Scientist: The target is a HicB family protein from a Verrucomicrobiaceae bacterium: MVMKTYILIIEGDAVSGYSAYFPDVLGCVTAGDSLDEIRRLAAEALALHLEGDTAPPARSLAEILADPEVASDLDGSELYVPVAYDAEQFAAA

The starting nanobody, numbered sequentially along its chain, is: QVQLVESGGGLVQVGGSLRLSCVVSGSFYSSGFMGWYRQAPGKRREMVADITNRGKTFYAGSVKGRFTISRDNAKKTSYLQMNNVKPEDTGVYYCRLTPSTAYWGQGTQVTVSS

Predicted structure:
């Protein structure tokens, strides 16, 4: 079992809705109307996105915030949620 | 029910520009990501660009600096501006609407010719 923890970045609010993405998993995105919904949908999206593929390297929150390509788009209102992923559950059959 | 309709595909010369559009019909277009994916013959469908409802953008490394995604929420439309196109940009371009069990358009062909 190889567990990786990807940082989910959540933006938005209850009025405009929430959007979330994984900086380390390009294209793995989701949206929802509540934080509980977005956390559930993000975990599902991550599993589906990585199914059958090699899981990319997972960076810590500190490493992600040090990346200027990520940090330049942040305005300080974002939430950061660790999402665990079992990297071996879809290893080559 | 949600439908996505791509347009703007066609033949473009290497180094040229093309603008793709995706119009969403139905009631579902408020807080989601809109995105563009592409698929070349014999290859997997790959992410090209995504944009949040607040305008934050994400690009595949192969298109960064050449392509620009934008959206007009009032028109329920996303756009992909393709500049300085290369032969490897040839493929069927699909728009996608979040969530991850996504709504997809039917695709629009982009062919880059020398």
């Amino acid at each position: 079992m190889v567990m990786k923890t990807y940082i989910l970045i959540i933006e938005g609010d209850a009025v405009s809705g929430y959007s979330a993405y994984f900086p380390d998993v390009l294209g793995c995105v989701t949206a929802g109307d509540s934080l509980d919904e977005i956390r559930r949908l993000a975990a599902e999206a991550l599993a589906l996105h990585l199914e059958g593929d090699t899981a990319p390297p997972a960076r810590s929150l500190a490493e992600i915030l040090a990346d200027p390509e990520v940090a330049s788009d942040l305005d300080g209102s974002e939430l950061y949620v660790p999402v665990a992923y079992d990297a071996e559950q879809f290893a080559a059959a | 029910q949600v439908q996505l309709v791509e347009s703007g595909g066609g033949l473009v010369q290497v180094g040229g520009s093309l603008r793709l559009s995706c119009v969403v019909s139905g009631s579902f277009y408020s807080s989601g990501f809109m995105g563009w994916y592409r698929q070349a013959p014999g290859k997997r469908r790959e992410m090209v660009a995504d944009i949040t409802n607040r305008g934050k953008t994400f690009y595949a490394g192969s298109v960064k600096g050449r392509f620009t995604i934008s959206r007009d929420n009032a028109k329920k439309t996303s756009y992909l501006q393709m500049n300085n196109v290369k032969p490897e940009d040839t493929g069927v371009y699909y728009c996608r609407l979040t969530p991850s069990t996504a709504y997809w358009g039917q695709g629009t062909q982009v062919t880059v010719s020398s």

All structures and binding effects here are predictions, with no binder made or tested.

What do S31A and G32N in the binder's CDR1 do as a first step?

Colleague: Predicted affinity increases, making this the current lead. The backbone hydrogen bond from binder Ser31 to target Ser19 gives way to Ala31 resting against target Gly17 and Tyr18. Binder Asn32, like the glycine before it, only grazes the target. Either change could be responsible.

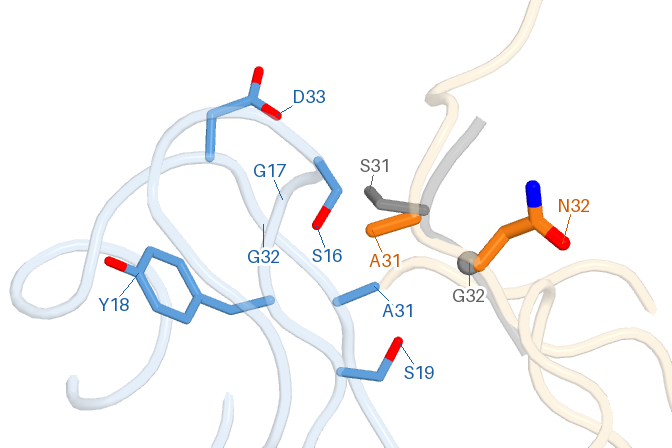
S31A and G32N near target Gly17, Tyr18 and Ser19, with old side chains gray, new ones orange and target residues blue. Here and below, any dashes link polar atoms that lie close in one sampled model; the text goes by what most predictions agree on, which may be fewer bonds.

Scientist: What about adding F28I, S30N, F33W and S100R?

Colleague: Predicted affinity increases again, and all four carry forward. Binder Trp33 keeps phenylalanine's packing against target Tyr21, Val29 and Thr30 and adds a hydrogen bond to the Thr30 backbone, presumably through its ring NH. In CDR3, Arg100 retains serine's contact with target Leu41 and adds salt bridges to Asp33 and Glu37. These look the likeliest contributors, since binder positions 28 and 30 make little or no contact.

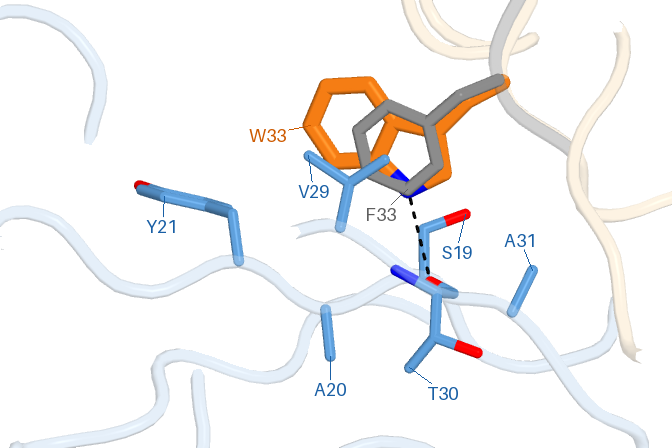
F33W beside target Tyr21, Val29 and Thr30.

Scientist: And Y29F with Y59H?

Colleague: Predicted affinity is about the same, so the current lead stays. Binder Phe29 settles against target Asp33, which tyrosine only brushes, while either residue at binder position 59 just skims target Leu26.

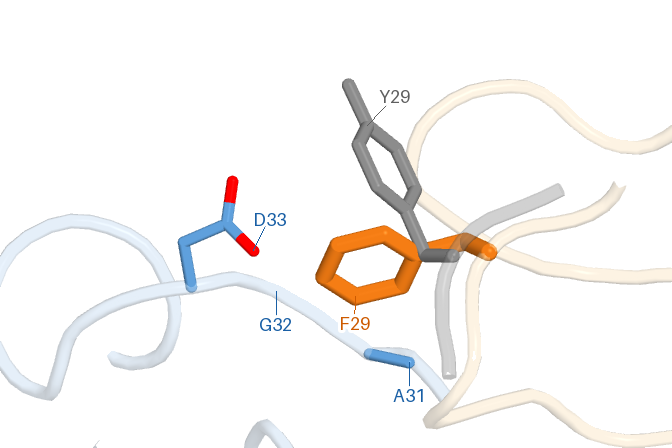
Y29F near target Ala31, Gly32 and Asp33.

Scientist: How do N30T, R54S, R96V and T98K fare?

Colleague: Predicted affinity decreases sharply. Valine loses the hydrogen bond from binder Arg96 to the target Gly27 backbone, and the binder's framework Tyr37 loses its bond there too. Binder Lys98 still meets target Val29, but brings a charge to a nonpolar neighbor. Both may hurt, though the changes at the lightly touching binder positions 30 and 54 cannot be excluded.

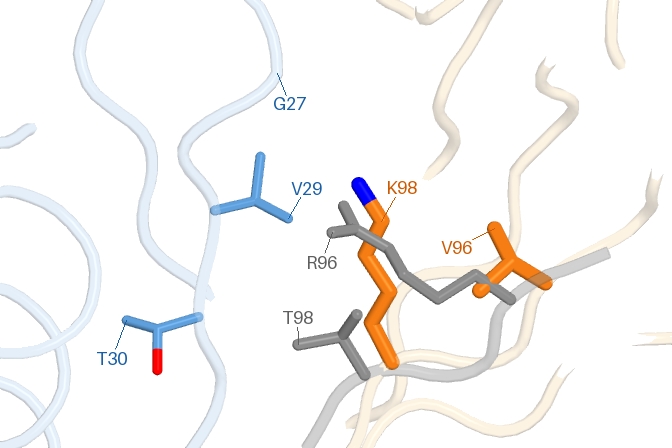
T98K and R96V near target Gly27, Val29 and Thr30.

Scientist: What happens with A31V and W33F?

Colleague: The pair decreases predicted affinity. Binder Val31 loses alanine's contacts with target Gly17 and Tyr18. Binder Phe33 lies against target Ser19 and Val29, but lacks tryptophan's Tyr21 packing and Thr30 hydrogen bond. Gains elsewhere, including a bond from binder Asn32 to target Ser19, apparently do not compensate.

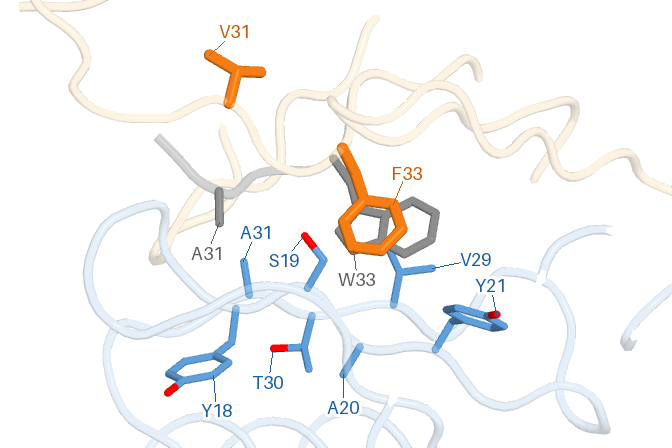
W33F and A31V beside target Tyr18, Tyr21, Val29 and Thr30.

Scientist: What of R54M and Y59G in CDR2?

Colleague: There is a large decrease in predicted affinity, and the binder cannot be placed reliably. In the current lead, Arg54 only brushes target Glu11 and Gly12, and Tyr59 skims target Leu26, so the contacts do not explain it.

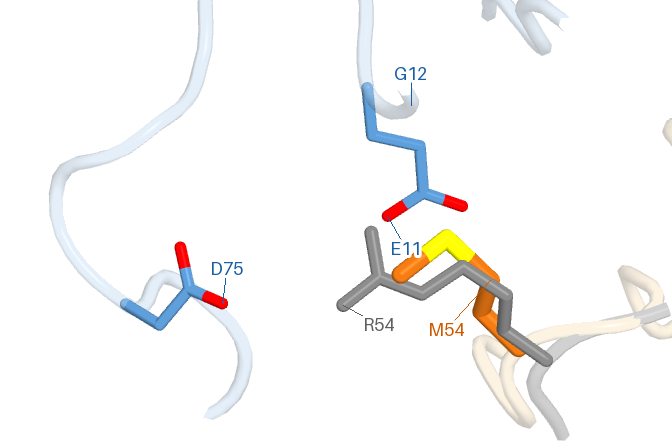
R54M near target Glu11, Gly12 and Asp75.

Scientist: And R54T with R96G?

Colleague: Predicted affinity decreases steeply, again without a dependable pose. Glycine has no side chain to replace binder Arg96's reach to the target Gly27 backbone. That may matter more than Arg54's marginal contacts, but this step does not separate them.

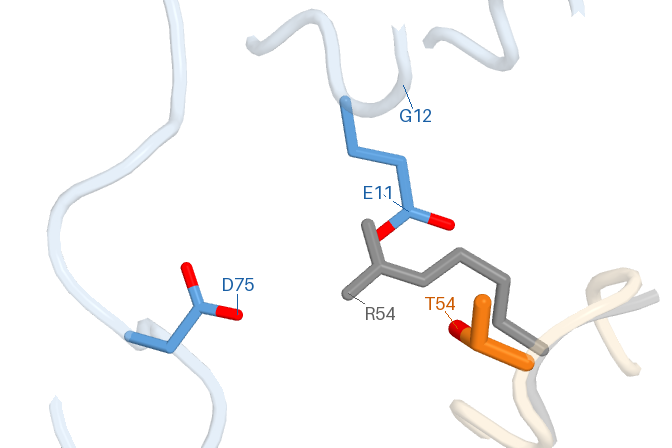
R54T laid onto the earlier design's pose, near target Glu11 and Gly12.

Scientist: What do D50Y and K56R give?

Colleague: A large decrease in predicted affinity, with the new contacts uncertain. In the current lead, Lys56 forms a salt bridge with target Glu11 and hydrogen bonds to Tyr21 and the Asp73 backbone. Arginine keeps the charge but may not fit that arrangement. Alternatively, tyrosine may crowd the spot where binder Asp50 lightly meets target Gly27 and Val29.

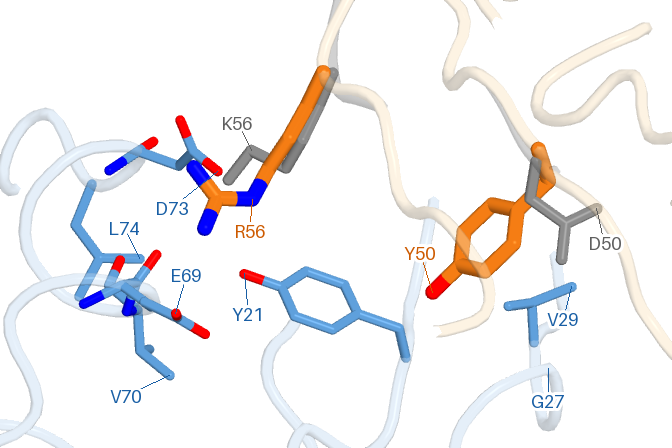
K56R and D50Y laid onto the earlier design's pose, near target Tyr21, Gly27, Val29 and Asp73.

Scientist: How about F58W and R100L?

Colleague: Predicted affinity decreases greatly, and no trustworthy pose emerges. Leucine cannot make binder Arg100's salt bridges to target Asp33 and Glu37, and tryptophan may be too bulky where binder Phe58 meets target Tyr21.

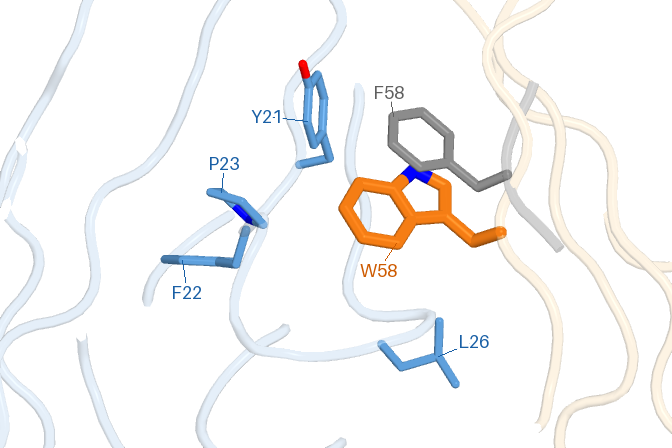
F58W beside target Tyr21, Pro23 and Leu26.

Scientist: Suppose the step combines N32D, K56L, R96L and P99A?

Colleague: Predicted affinity decreases markedly, leaving the binder's placement unclear. The leucines cannot supply the polar bonds of binder Lys56 and Arg96, and Pro99's ring, which rests on target Ala31, is gone. Removing two positive charges and adding a negative one may also suit this acidic target poorly.

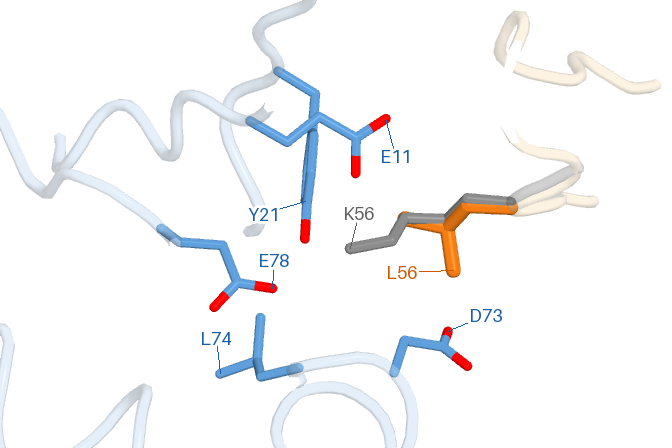
K56L laid onto the earlier design's pose, near target Glu11, Tyr21 and Asp73.

Scientist: What about T52S and T98V?

Colleague: Predicted affinity increases, and both join the current lead. Binder Val98 keeps threonine's contact with target Val29 and extends it to Thr30. Replacing a hydroxyl with a methyl plausibly suits that nonpolar contact. Binder Ser52 only grazes target Ser19, much as threonine does, but may contribute too.

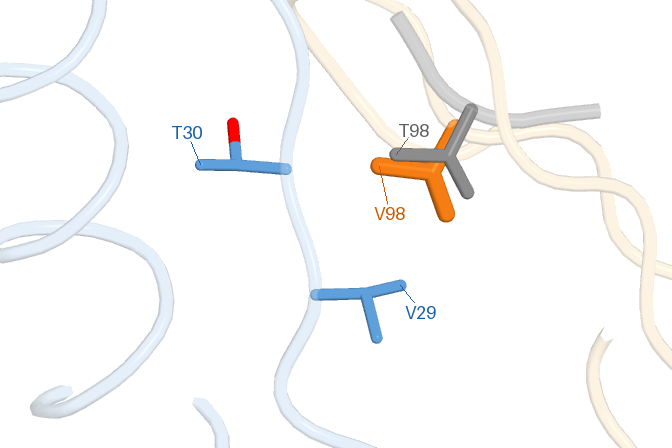
T98V beside target Val29 and Thr30.

Scientist: And A31L with R54W?

Colleague: Here predicted affinity decreases. In the current lead, Arg54 now hydrogen bonds to target Ser16, Ser19 and the Gly17 backbone; tryptophan trades those bonds for packing against Glu11 and Ser19. Binder Leu31 loses alanine's contacts, as valine does, suggesting there is little room.

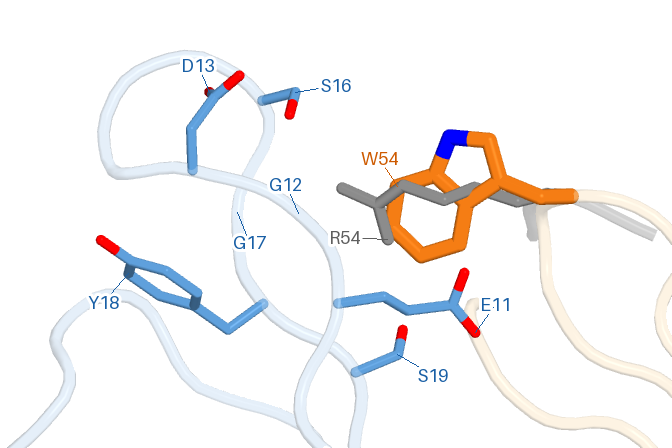
R54W near target Glu11, Ser16, Gly17 and Ser19.

Scientist: What follows from N32L and R54G?

Colleague: A steep decrease in predicted affinity. Binder Leu32 gains packing against target Gly17 and Ala31 and a backbone hydrogen bond to Ser19. However, Arg54's hydrogen bonds vanish, binder Ala31 leaves target Gly17 and Tyr18, and binder Trp33 loses its packing against target Thr30. The losses seem to outweigh the gains.

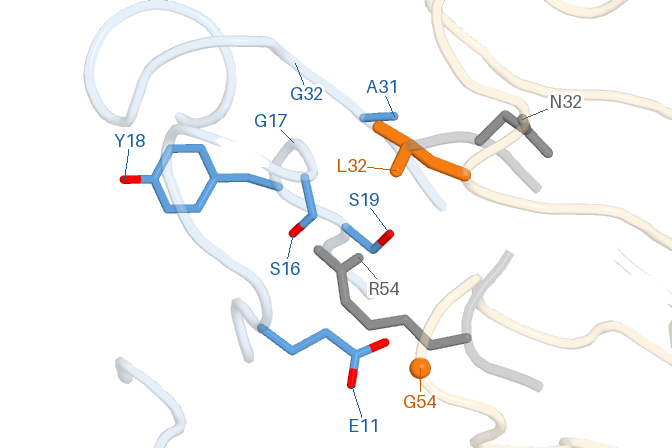
N32L and R54G near target Glu11, Gly17, Ser19 and Ala31.

Scientist: How do N53H and F58L do?

Colleague: They increase predicted affinity and become part of the current lead. Where binder Asn53 only skims target Ser19, histidine bonds to the Ser16 backbone and lies against Gly17, whose lack of a side chain may accommodate a flat ring. Binder Leu58 preserves the contact with target Tyr21. Meanwhile, binder Ala31 shifts onto target Ala31 and Gly32, and binder Arg100 loses its bridge to target Asp33. Neither change can take sole credit.

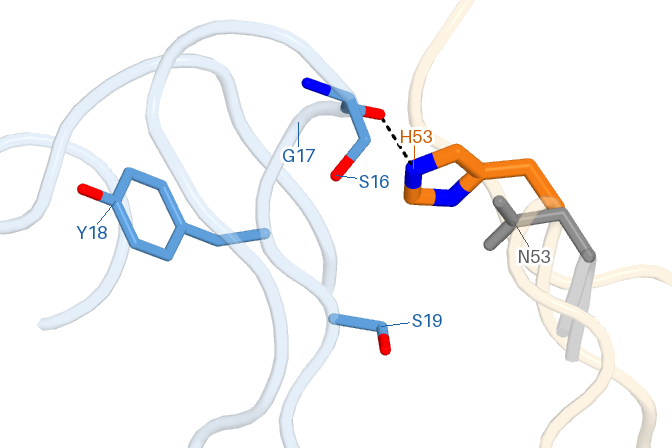
N53H beside target Ser16, Gly17 and Ser19.

Scientist: What about S52L and H53Y?

Colleague: Predicted affinity decreases sharply. Binder Tyr53 keeps the bond to target Ser16 but loses the Gly17 packing, while binder Leu52 presses against target Ser19. Binder Ala31 also loses its contacts, so the added bulk may displace the neighboring loop.

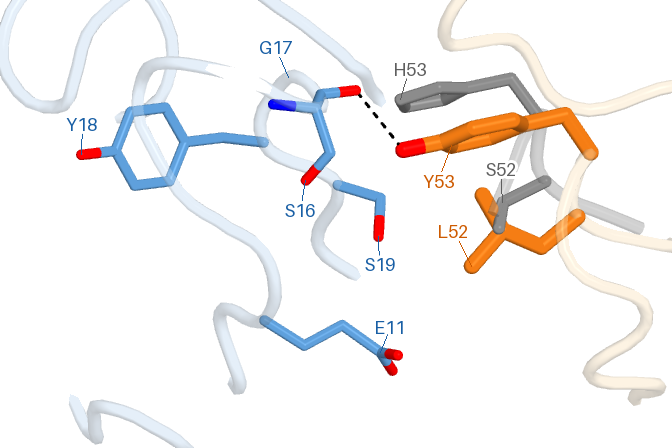
H53Y and S52L near target Ser16, Gly17 and Ser19.

Scientist: And R54T with R100Y?

Colleague: Predicted affinity holds roughly steady, and the current lead is kept. Binder Thr54 gives up arginine's salt bridge to target Glu11 and hydrogen bond to Ser16. Binder Tyr100 still touches target Leu41, replaces the Glu37 salt bridge with a hydrogen bond, and removes a positive charge near target Arg40. That relief may offset the losses, or Arg54 may matter less here than its contacts suggest.

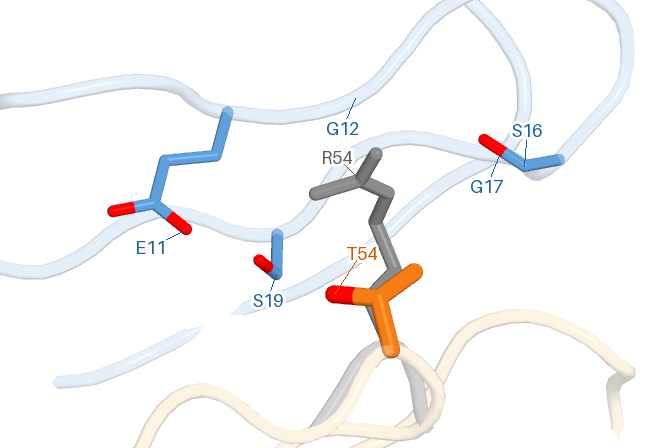
R54T near target Glu11, Ser16 and Ser19.

Scientist: What do D50G and Y59N do?

Colleague: They decrease predicted affinity. Binder position 50 loses its faint contact with target Gly27 and Val29, while position 59 still grazes target Leu26. Binder Pro99 comes away from target Ala31, hinting at an indirect effect, but the contacts explain little.

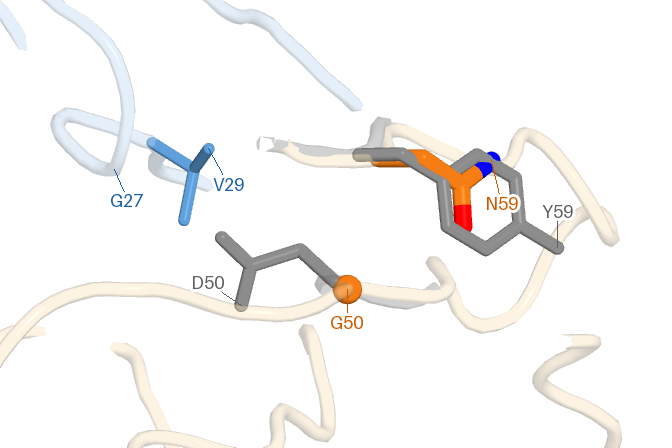
D50G and Y59N with target Gly27 and Val29.

Scientist: How about A31V and H53N?

Colleague: The decrease in predicted affinity is large. Binder Val31 loses alanine's fit against target Ala31 and Gly32, and binder Asn53 lacks histidine's bond to target Ser16 and packing against Gly17. Both loops appear to loosen together.

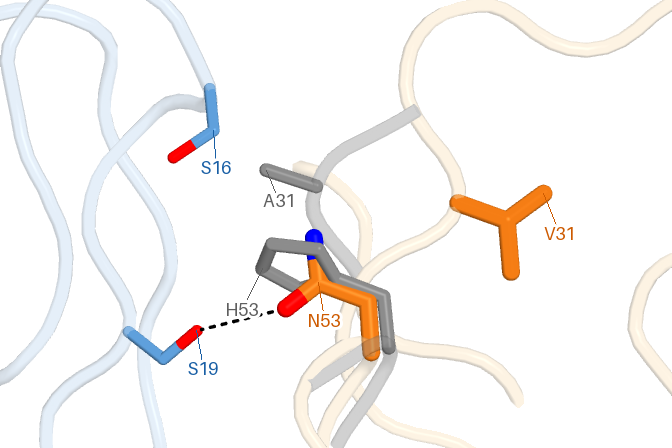
A31V and H53N near target Ser16 and Ser19, with the old binder laid onto the new pose.

Scientist: And K56D with R96K?

Colleague: Predicted affinity decreases. In the current lead, Lys56 lies against target Glu11 and Tyr21 and pairs with Asp73. Aspartate gains a hydrogen bond to target Ser19 but puts a negative charge beside Glu11. Since binder Lys96 keeps arginine's bond to target Gly27, the charge reversal is the likelier cause.

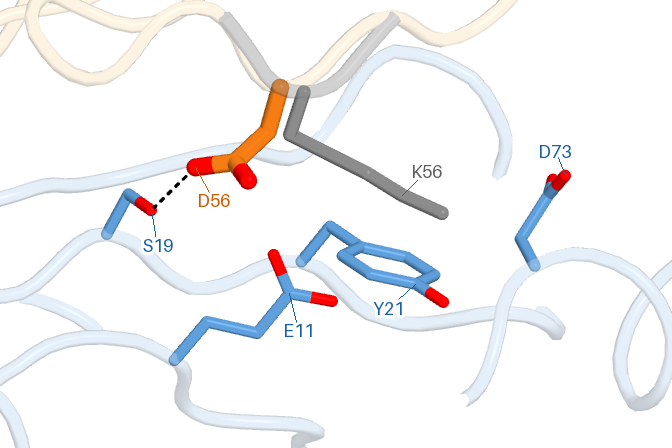
K56D near target Glu11, Ser19, Tyr21 and Asp73.

Scientist: Which design is best overall?

Colleague: The current lead, carrying F28I, S30N, S31A, G32N, F33W, T52S, N53H, F58L, T98V and S100R. Its predicted affinity is far above the start's, and its interface is modelled with confidence.

Its sequence is: QVQLVESGGGLVQVGGSLRLSCVVSGSIYNANWMGWYRQAPGKRREMVADISHRGKTLYAGSVKGRFTISRDNAKKTSYLQMNNVKPEDTGVYYCRLVPRTAYWGQGTQVTVSS

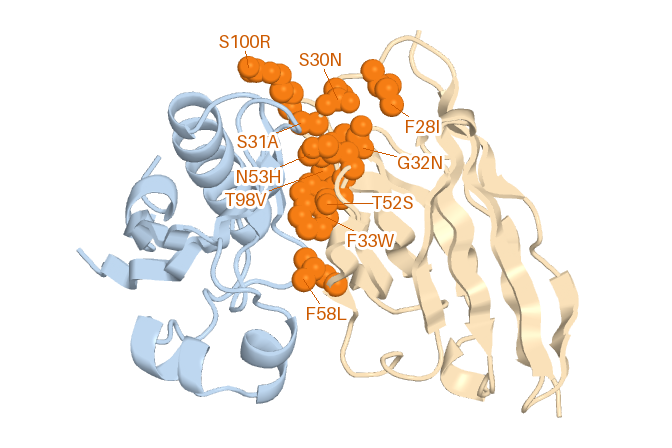
The final complex, with the target pale blue, the binder pale orange and side chains that differ from the start as orange spheres.

Scientist: So what does this target want from a binder?

Colleague: The changes come in groups, so individual preferences are inferred. The predictions favor tryptophan at binder position 33, covering target Tyr21 and Val29 while bonding to the Thr30 backbone. They favor other hydrogen bond donors to the target backbone too: binder His53 to Ser16, and binder Tyr37 and Arg96 to Gly27. Small side chains suit binder positions 31 and 52, and modest nonpolar ones suit 58 and 98. Binder Met47 and Pro99 supply further packing.

Against the target's acids, the predictions favor binder Lys56 near Glu11 and Asp73, and retain binder Arg44 opposite Asp53. Binder position 100 appears to need a side chain that bonds to target Glu37 while touching Leu41. Arginines serve at 54 and 100, though threonine and tyrosine together do about as well.

The predictions argue against extra bulk at binder positions 31, 52 and 58, a negative charge at 56, and any residue at 96 that cannot hydrogen bond to target Gly27. They also suggest leaving binder Asp50 alone, despite its slight contact.